# Shaping a minibinder for pyridoxamine 5'-phosphate oxidase

The target is pyridoxamine 5'-phosphate oxidase from Anaerosporobacter, or possibly one domain of it. The site spans a helix, several strands and nearby loops, mixing hydrophobic and charged side chains.

Target sequence: MGQNCERTLTPDEIIWVLDRTNICRLGVAEDNQPFVLPMFYTYCANPDQITFRLLSRTNGLKMRCISVNGLVCIEVDIPVNGGFASVIGFGNAIIRCIGVDDCYNRRDEIEVCVFDITGRFYPSCL

Starting binder, 67 residues: LSDLSIPTDELLTRMIAEAELALAYYESEGEDSNEEYRRAAKEMYAITLRKAERLRRERERVRRAAQ

A model of the two together, with the target as the first chain:
Amino acid sequence: MGQNCERTLTPDEIIWVLDRTNICRLGVAEDNQPFVLPMFYTYCANPDQITFRLLSRTNGLKMRCISVNGLVCIEVDIPVNGGFASVIGFGNAIIRCIGVDDCYNRRDEIEVCVFDITGRFYPSCL
Amino acid sequence: LSDLSIPTDELLTRMIAEAELALAYYESEGEDSNEEYRRAAKEMYAITLRKAERLRRERERVRRAAQ
Repeated sequence: MGQNCERTLTPDEIIWVLDRTNICRLGVAEDNQPFVLPMFYTYCANPDQITFRLLSRTNGLKMRCISVNGLVCIEVDIPVNGGFASVIGFGNAIIRCIGVDDCYNRRDEIEVCVFDITGRFYPSCL
Repeated sequence: LSDLSIPTDELLTRMIAEAELALAYYESEGEDSNEEYRRAAKEMYAITLRKAERLRRERERVRRAAQ
């Protein structure tokens, strides 16, 4: 009878969500203190592996956190008809320096290799 | 086939506009002299742009079919 129920997304629906935005929330931690940072992303999905790629022009809080503890979370969500869809991935982050500029400021890539990913649909009936 | 659908084109329009601006910025060498970073950033936004444009065309086809 109810058509507007919270549910788990299929693997194909997870990919569908990831394709429809370019902004994620990257979750990092330092000494059990969580931090959440908005980041632009791309991703690759190979058999049994999803990998996120983020670019960074600064050497700040997120870089310090990841250097000490590579366990991170990525959250993506979008509005959909009837509610919203959310994807949460847990993974290991690796920072790779991809060069320095003329002033020797670092330019970094953050690669997140996902080991667990789930998605949920949440209805808007509040 | 999916039960999921987007209520408006706003997300796709924003993604396209942001990607176009970013690609123009990095094509002109912008503020960043690091060639590897510029190449990586251009790749990121090119992937985003192609994907968003494809998805917008798919949504437009569905909308026309429903008329």

The binder meets this site with an N-terminal loop, two helices and the loop between them. All structures and binding effects here are computed estimates that await experimental confirmation. Each mutant is made from, and compared with, the baseline: the best design so far.

## 1. I6L/L11V/S33T

Does I6L/L11V/S33T leave the binder's affinity intact? No, predicted affinity drops.

In the baseline, I6 rests against the target's W16 and R20, L11 against its I78 and P79, and S33 grazes its D101. The mutant has no reliable placement. Reshaping one hydrophobic side chain and shortening another may loosen the fit, but the three effects cannot be separated.

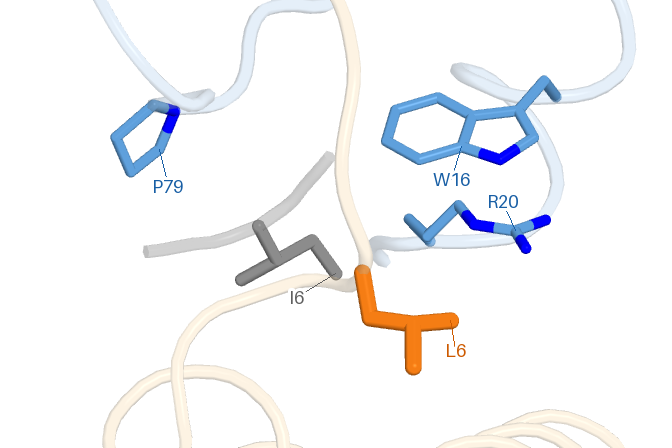
I6L near target W16, R20 and P79, with the old side chain gray, the new one orange and target residues blue. These views use one predicted model apiece and draw its polar contacts as dashes; the discussion ignores those that don't recur across predictions.

## 2. K51R

Does K51R compromise binding relative to the baseline? Yes, severely, according to the prediction.

K51, on the binder's second helix, forms a salt bridge with the target's D19. Arginine keeps the charge, yet no trustworthy complex emerges. Its broad, flat tip may not fit where lysine's compact amine does.

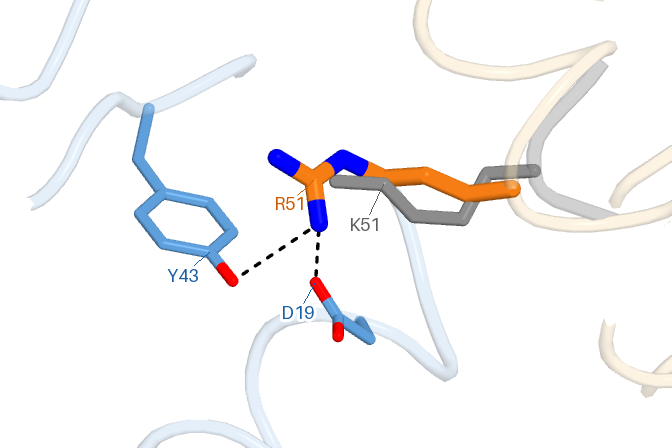
K51R near target D19 and Y43.

## 3. L4I

Would L4I disrupt binding to the target? Yes, modelled binding suffers.

L4, in the N-terminal loop, lies against the target's E13 and W16. With isoleucine, the binder's position becomes uncertain. The two residues are equal in size, so branching closer to the backbone may be the problem.

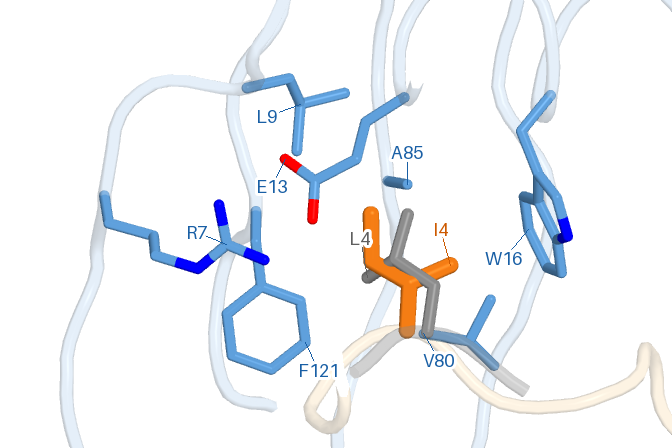
L4I among target residues including E13, W16 and V80.

## 4. M44R

Does M44R improve or worsen binding? It is predicted to worsen it.

From the second helix, M44 covers the target's T42 and L55. The mutant cannot be placed with confidence. Arginine may be a poor match because it brings charge to a partly hydrophobic patch beside the target's positive R53.

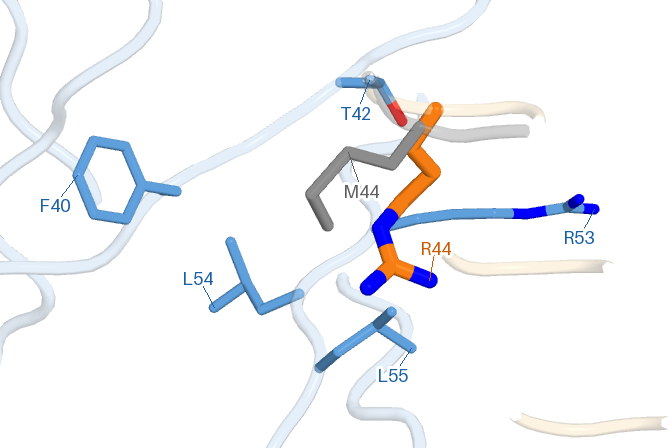
M44R laid onto the earlier design's pose, near target T42, R53 and L55.

## 5. S5A/Y25R/N34L

Is binding better after S5A/Y25R/N34L, or not? It is not; it is computed to be worse.

The binder's S5 hydrogen-bonds to the target's N81, Y25 brushes its R57, and N34 sits against its G99 and R107. No dependable pose remains. Losing polar groups in the loops could matter, as could putting arginine near arginine, but no mutation is tested alone.

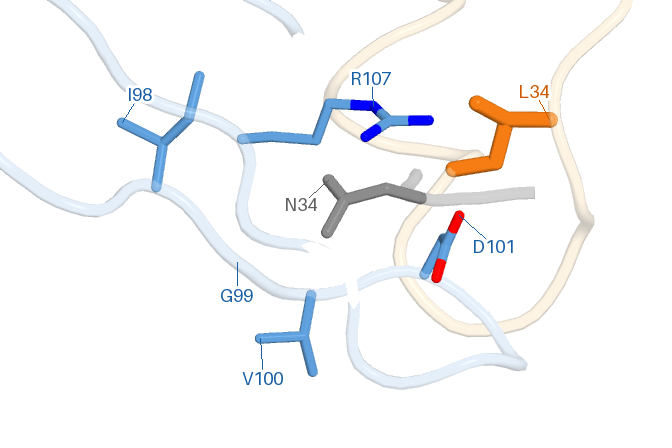
N34L laid onto the earlier design's pose, near target I98, G99 and R107.

## 6. T48V

Does affinity survive T48V intact? No, the expected affinity falls.

T48, on the second helix, touches the target's N22. Valine has a similar shape but replaces the hydroxyl with a methyl, and the binding arrangement becomes unclear. This spot may prefer a polar side chain.

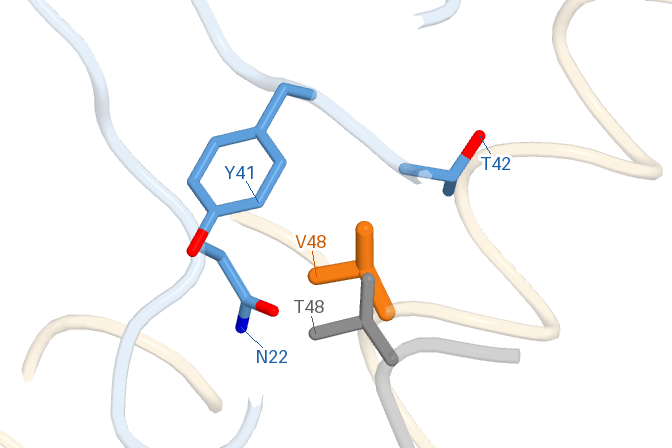
T48V near target N22, Y41 and T42.

## 7. A52Y

Does A52Y compromise binding? No, it is a large predicted improvement.

A52, on the second helix, has no lasting target contact. Tyrosine reaches the target's T21, both packing against it and hydrogen-bonding to it. The binder also shifts: its M15 moves from target R20 to I78 and P79, its L11 trades I78 for V80, and its S5 loses the backbone bond to N81. The gain may reflect both the added reach and the new seating. A52Y enters the baseline.

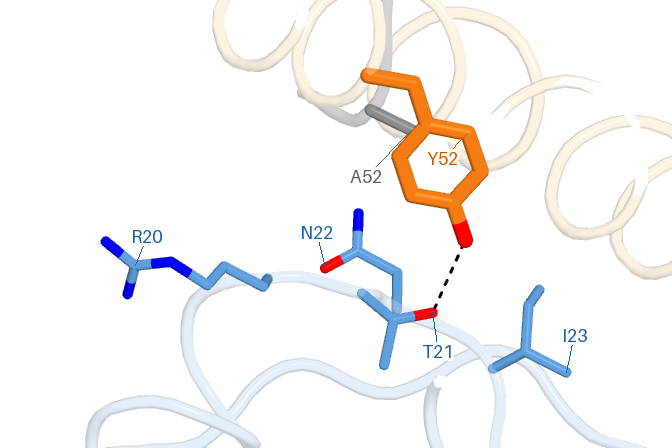
A52Y near target R20, T21 and N22, with the old binder laid onto the new pose.

## 8. M15Y

Would M15Y disrupt binding? Yes, the prediction is far worse.

M15, on the first helix, rests on the target's I78 and P79. Tyrosine touches the same pair and adds no partner, while the binder's Y37 loses contact with target L55. The rigid ring may fit this pose poorly, though the contacts hardly explain so large a drop.

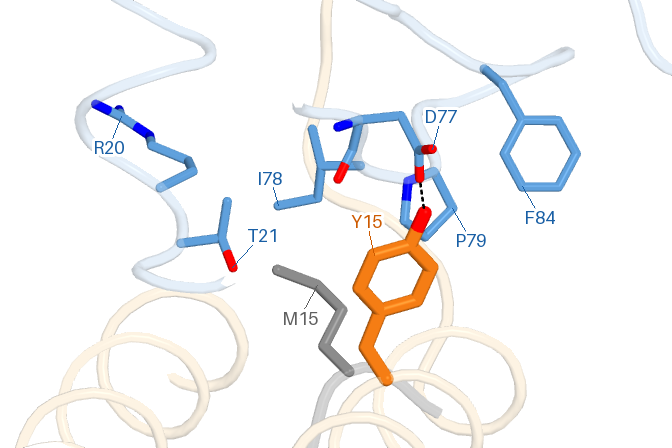
M15Y near target R20, I78 and P79.

## 9. L23I

Does L23I help or harm binding? It harms predicted binding greatly.

L23, on the first helix, leans on the target's F40. The mutant yields no convincing complex. Isoleucine's branching is less favorable in a helix and may also spoil the fit against the ring.

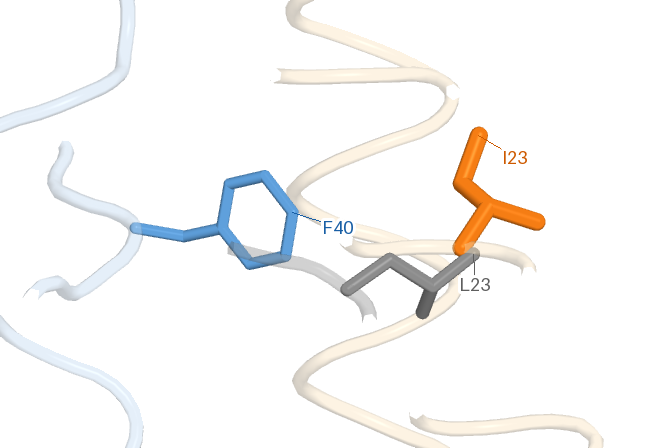
L23I laid onto the earlier design's pose, near target F40.

## 10. L55Q

Is binding better after L55Q? No, it is modelled as much worse.

The binder's L55, on the second helix, lies against the target's R20. With glutamine, the pose is unresolved. Arginine has a hydrocarbon stem beneath its charged tip, which leucine plausibly covers better than a polar amide does.

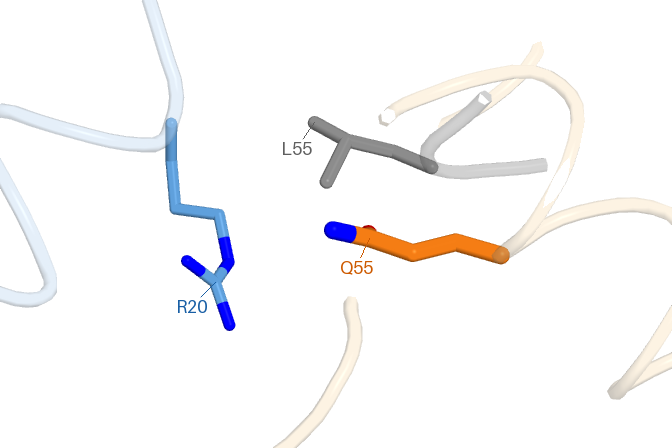
L55Q near target R20.

## 11. Y25F/E27R/D32S

Does Y25F/E27R/D32S leave affinity intact? More than that: predicted affinity rises sharply.

On the first helix, Y25 touches the target's L37 and P38, whereas F25 meets its F40 and L55, a hydrophobic surface suited to a ring without a hydroxyl. Position 27 has no persistent contact before or after. In the connecting loop, D32 grazes target R57, and S32 grazes D101 and R107.

The pose shifts, and the binder's M15 leaves target P79. Its E18 gives up a salt bridge with target R25, escapes the like charge of D77, and hydrogen-bonds to T21 and the N22 backbone. No single mutation can claim the gain, and all three join the baseline.

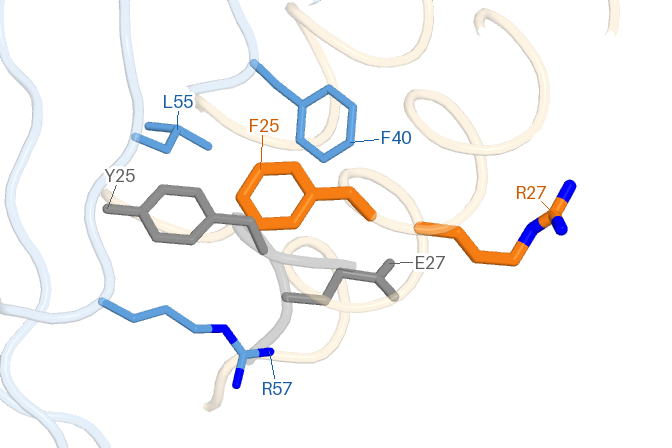
Y25F/E27R near target F40, L55 and R57, with the old binder laid onto the new pose.

## 12. I6K

Does I6K compromise binding? No, it roughly matches the baseline in the prediction.

The binder's I6 now has no stable target contact. K6 makes a backbone hydrogen bond to target N81, which needs no particular side chain. The binder's R14 and F25 also reach target P79 and R57, respectively, without evident benefit. The baseline keeps I6.

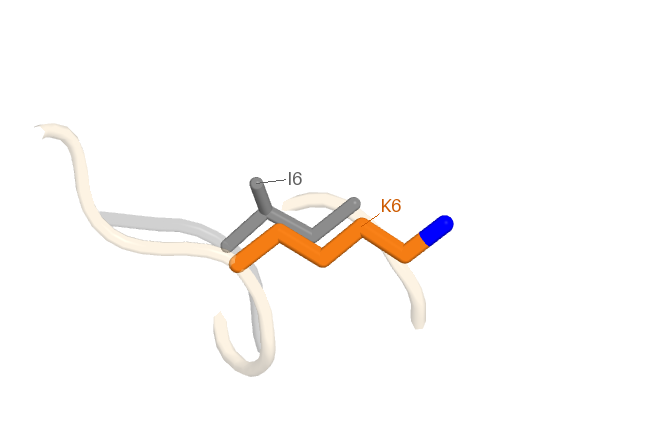
I6K, with no target residue close enough to be drawn.

## 13. Y37W

Would Y37W disrupt binding? No, computed binding looks undisturbed.

Y37, on the second helix, sits against the target's L55, I98 and R107. The larger tryptophan adds S56 and D108, but the binder's S28 loses its hydrogen bond to target R57. These changes may offset each other, and Y37 stays.

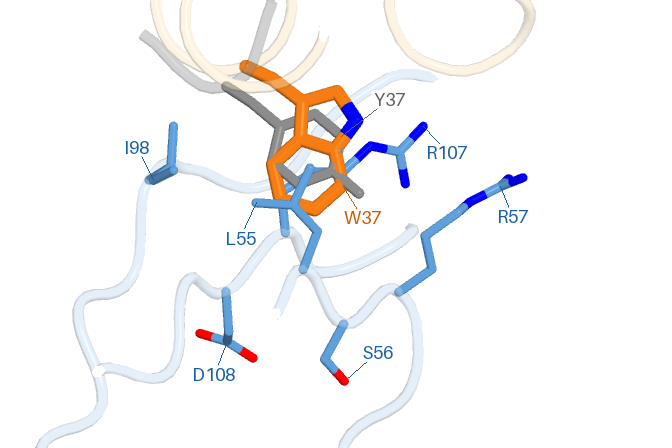
Y37W among target L55, S56, I98, R107 and D108.

## 14. R14Y/S32D/M44Q

Does R14Y/S32D/M44Q improve or worsen binding? Neither; the predicted effect is about neutral.

Y14, on the first helix, rests on the target's P79, which R14 only skims. D32 turns a glancing contact with target R107 into a salt bridge. Q44 keeps methionine's contacts with target T42 and L55, loses R53, and hydrogen-bonds to T42.

Elsewhere, the binder's Y26 gains target F40, F25 leaves L55, and S28 loses its bond to R57. Gains and losses appear to balance, and the baseline stands.

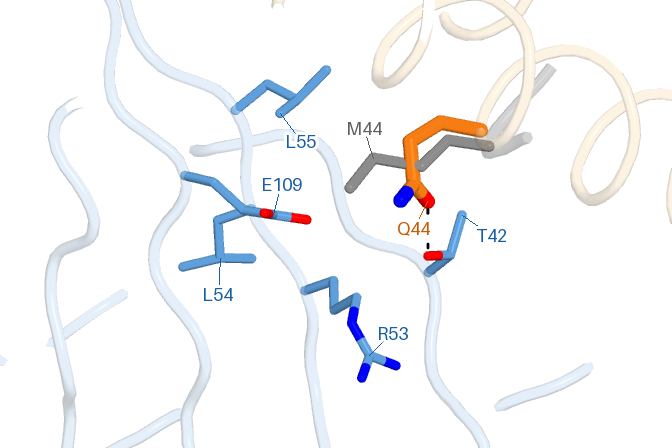
M44Q near target T42, R53 and L55.

## 15. M15Y

Is binding better after M15Y on the present baseline, or not? Better, yes, as predicted here.

M15 now touches only the target's R20. Tyrosine keeps that contact, reaches I78 and P79, and hydrogen-bonds to the P79 backbone, although the binder's E18 loses a hydrogen bond to target N22.

In mutant 8, the same mutation adds no partner. The intervening shift seems to have given the ring room to work, so a mutation's value can depend on the pose. M15Y is carried forward.

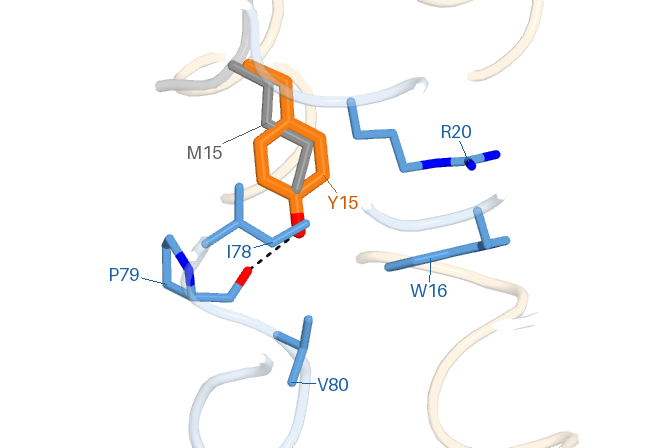
M15Y near target R20, I78 and P79.

## 16. Y37W

Does Y37W leave this baseline's affinity intact? Yes, predicted affinity is about the same.

The binder's Y37 already touches target L55, I98, R107 and D108, so tryptophan adds only S56. Meanwhile, the binder's Y26 loses its hydrogen bond to the target's Y41 backbone, and its M44 leaves target E109. Either ring seems to serve, and tyrosine stays.

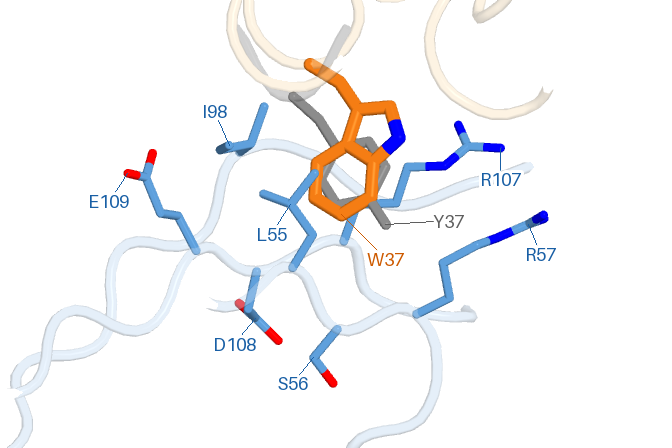
Y37W among target L55, S56, I98, R107 and D108.

## 17. S32E

Does S32E compromise binding? Yes, the modelled loss is large.

S32, in the connecting loop, skims the target's R107, while glutamate finds no lasting partner. The binder shifts, its E18 regaining the salt bridge with target R25. Its I6 and L11 lose their contacts with target N81, and its P7 leaves W16.

Aspartate is tolerated here in mutant 14, so charge alone is an unlikely cause. The longer side chain may unsettle the loop.

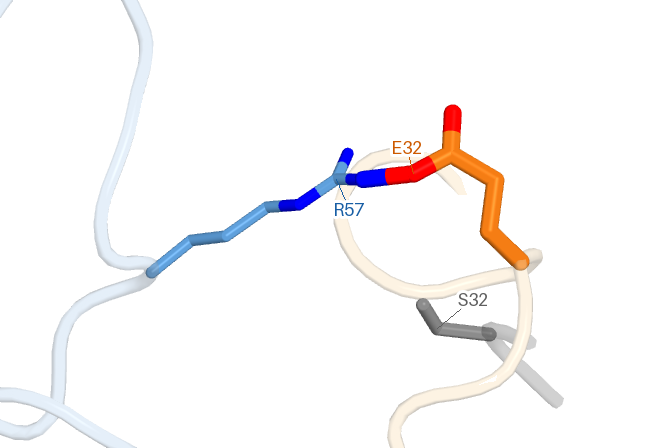
S32E near target R57, with the old binder laid onto the new pose.

## 18. S5I/L11H/S32D

Would S5I/L11H/S32D disrupt binding? Yes, predicted binding is badly disrupted.

The binder's L11 spans the target's P79, V80 and N81, but the more polar histidine keeps only P79. I5 grazes target W16, as serine does, and also V80. D32 brushes target R57 instead of serine's R107.

The pose moves: the binder's I6, P7 and Y15 lose target N81, W16 and R20, respectively, and its E18 approaches the like charge of target D77. Poorer packing at position 11 is a plausible cause, but it is not isolated.

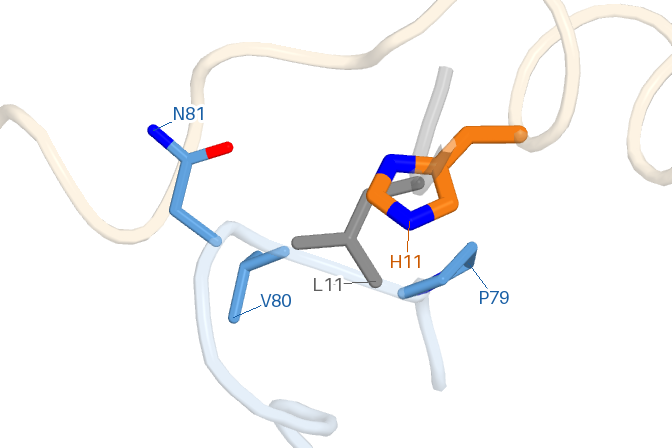
L11H near target P79, V80 and N81, with the old binder laid onto the new pose.

## What this target wants from a binder

The best design is mutant 15, carrying M15Y/Y25F/E27R/D32S/A52Y. Its interface is modelled with confidence, and its predicted binding is far better than the start's.

Final binder: LSDLSIPTDELLTRYIAEAELALAFYRSEGESSNEEYRRAAKEMYAITLRKYERLRRERERVRRAAQ

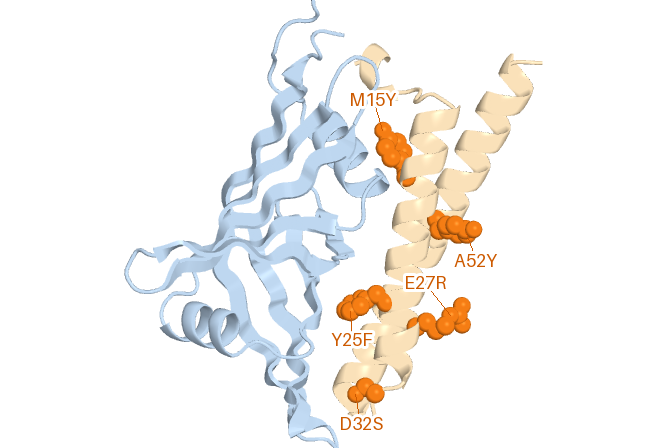
The final complex, with the target pale blue, the binder pale orange and side chains that differ from the start as orange spheres.

The predictions favor hydrophobic and aromatic side chains across the site. Near the binder's N-terminus, L4 and P7 cover target W16, while L11 and Y15 cover the target stretch from I78 to N81. The binder's F25, Y26, Y37 and M44 gather around target L55, with F25 also on F40, and the binder's own L55 rests on target R20. Tyrosine at binder position 52 helps when introduced, although it is not among the final contacts.

Polar side chains are favored where they have partners. The binder's E18 and K51 hydrogen-bond around target T21 and N22. Its E29 pairs with target R57 and R107, E43 with R53, and E58 with R20.

On the baselines tested, the predictions disfavor arginine at binder positions 44 and 51, glutamate at 32 and glutamine at 55. They also disfavor the seemingly mild L4I, L23I and T48V, which suggests that exact shape and polarity matter. Extra bulk at 37 brings no predicted gain, and tyrosine at 15 is favored only in the pose where it adds contacts and a hydrogen bond to the target's P79 backbone.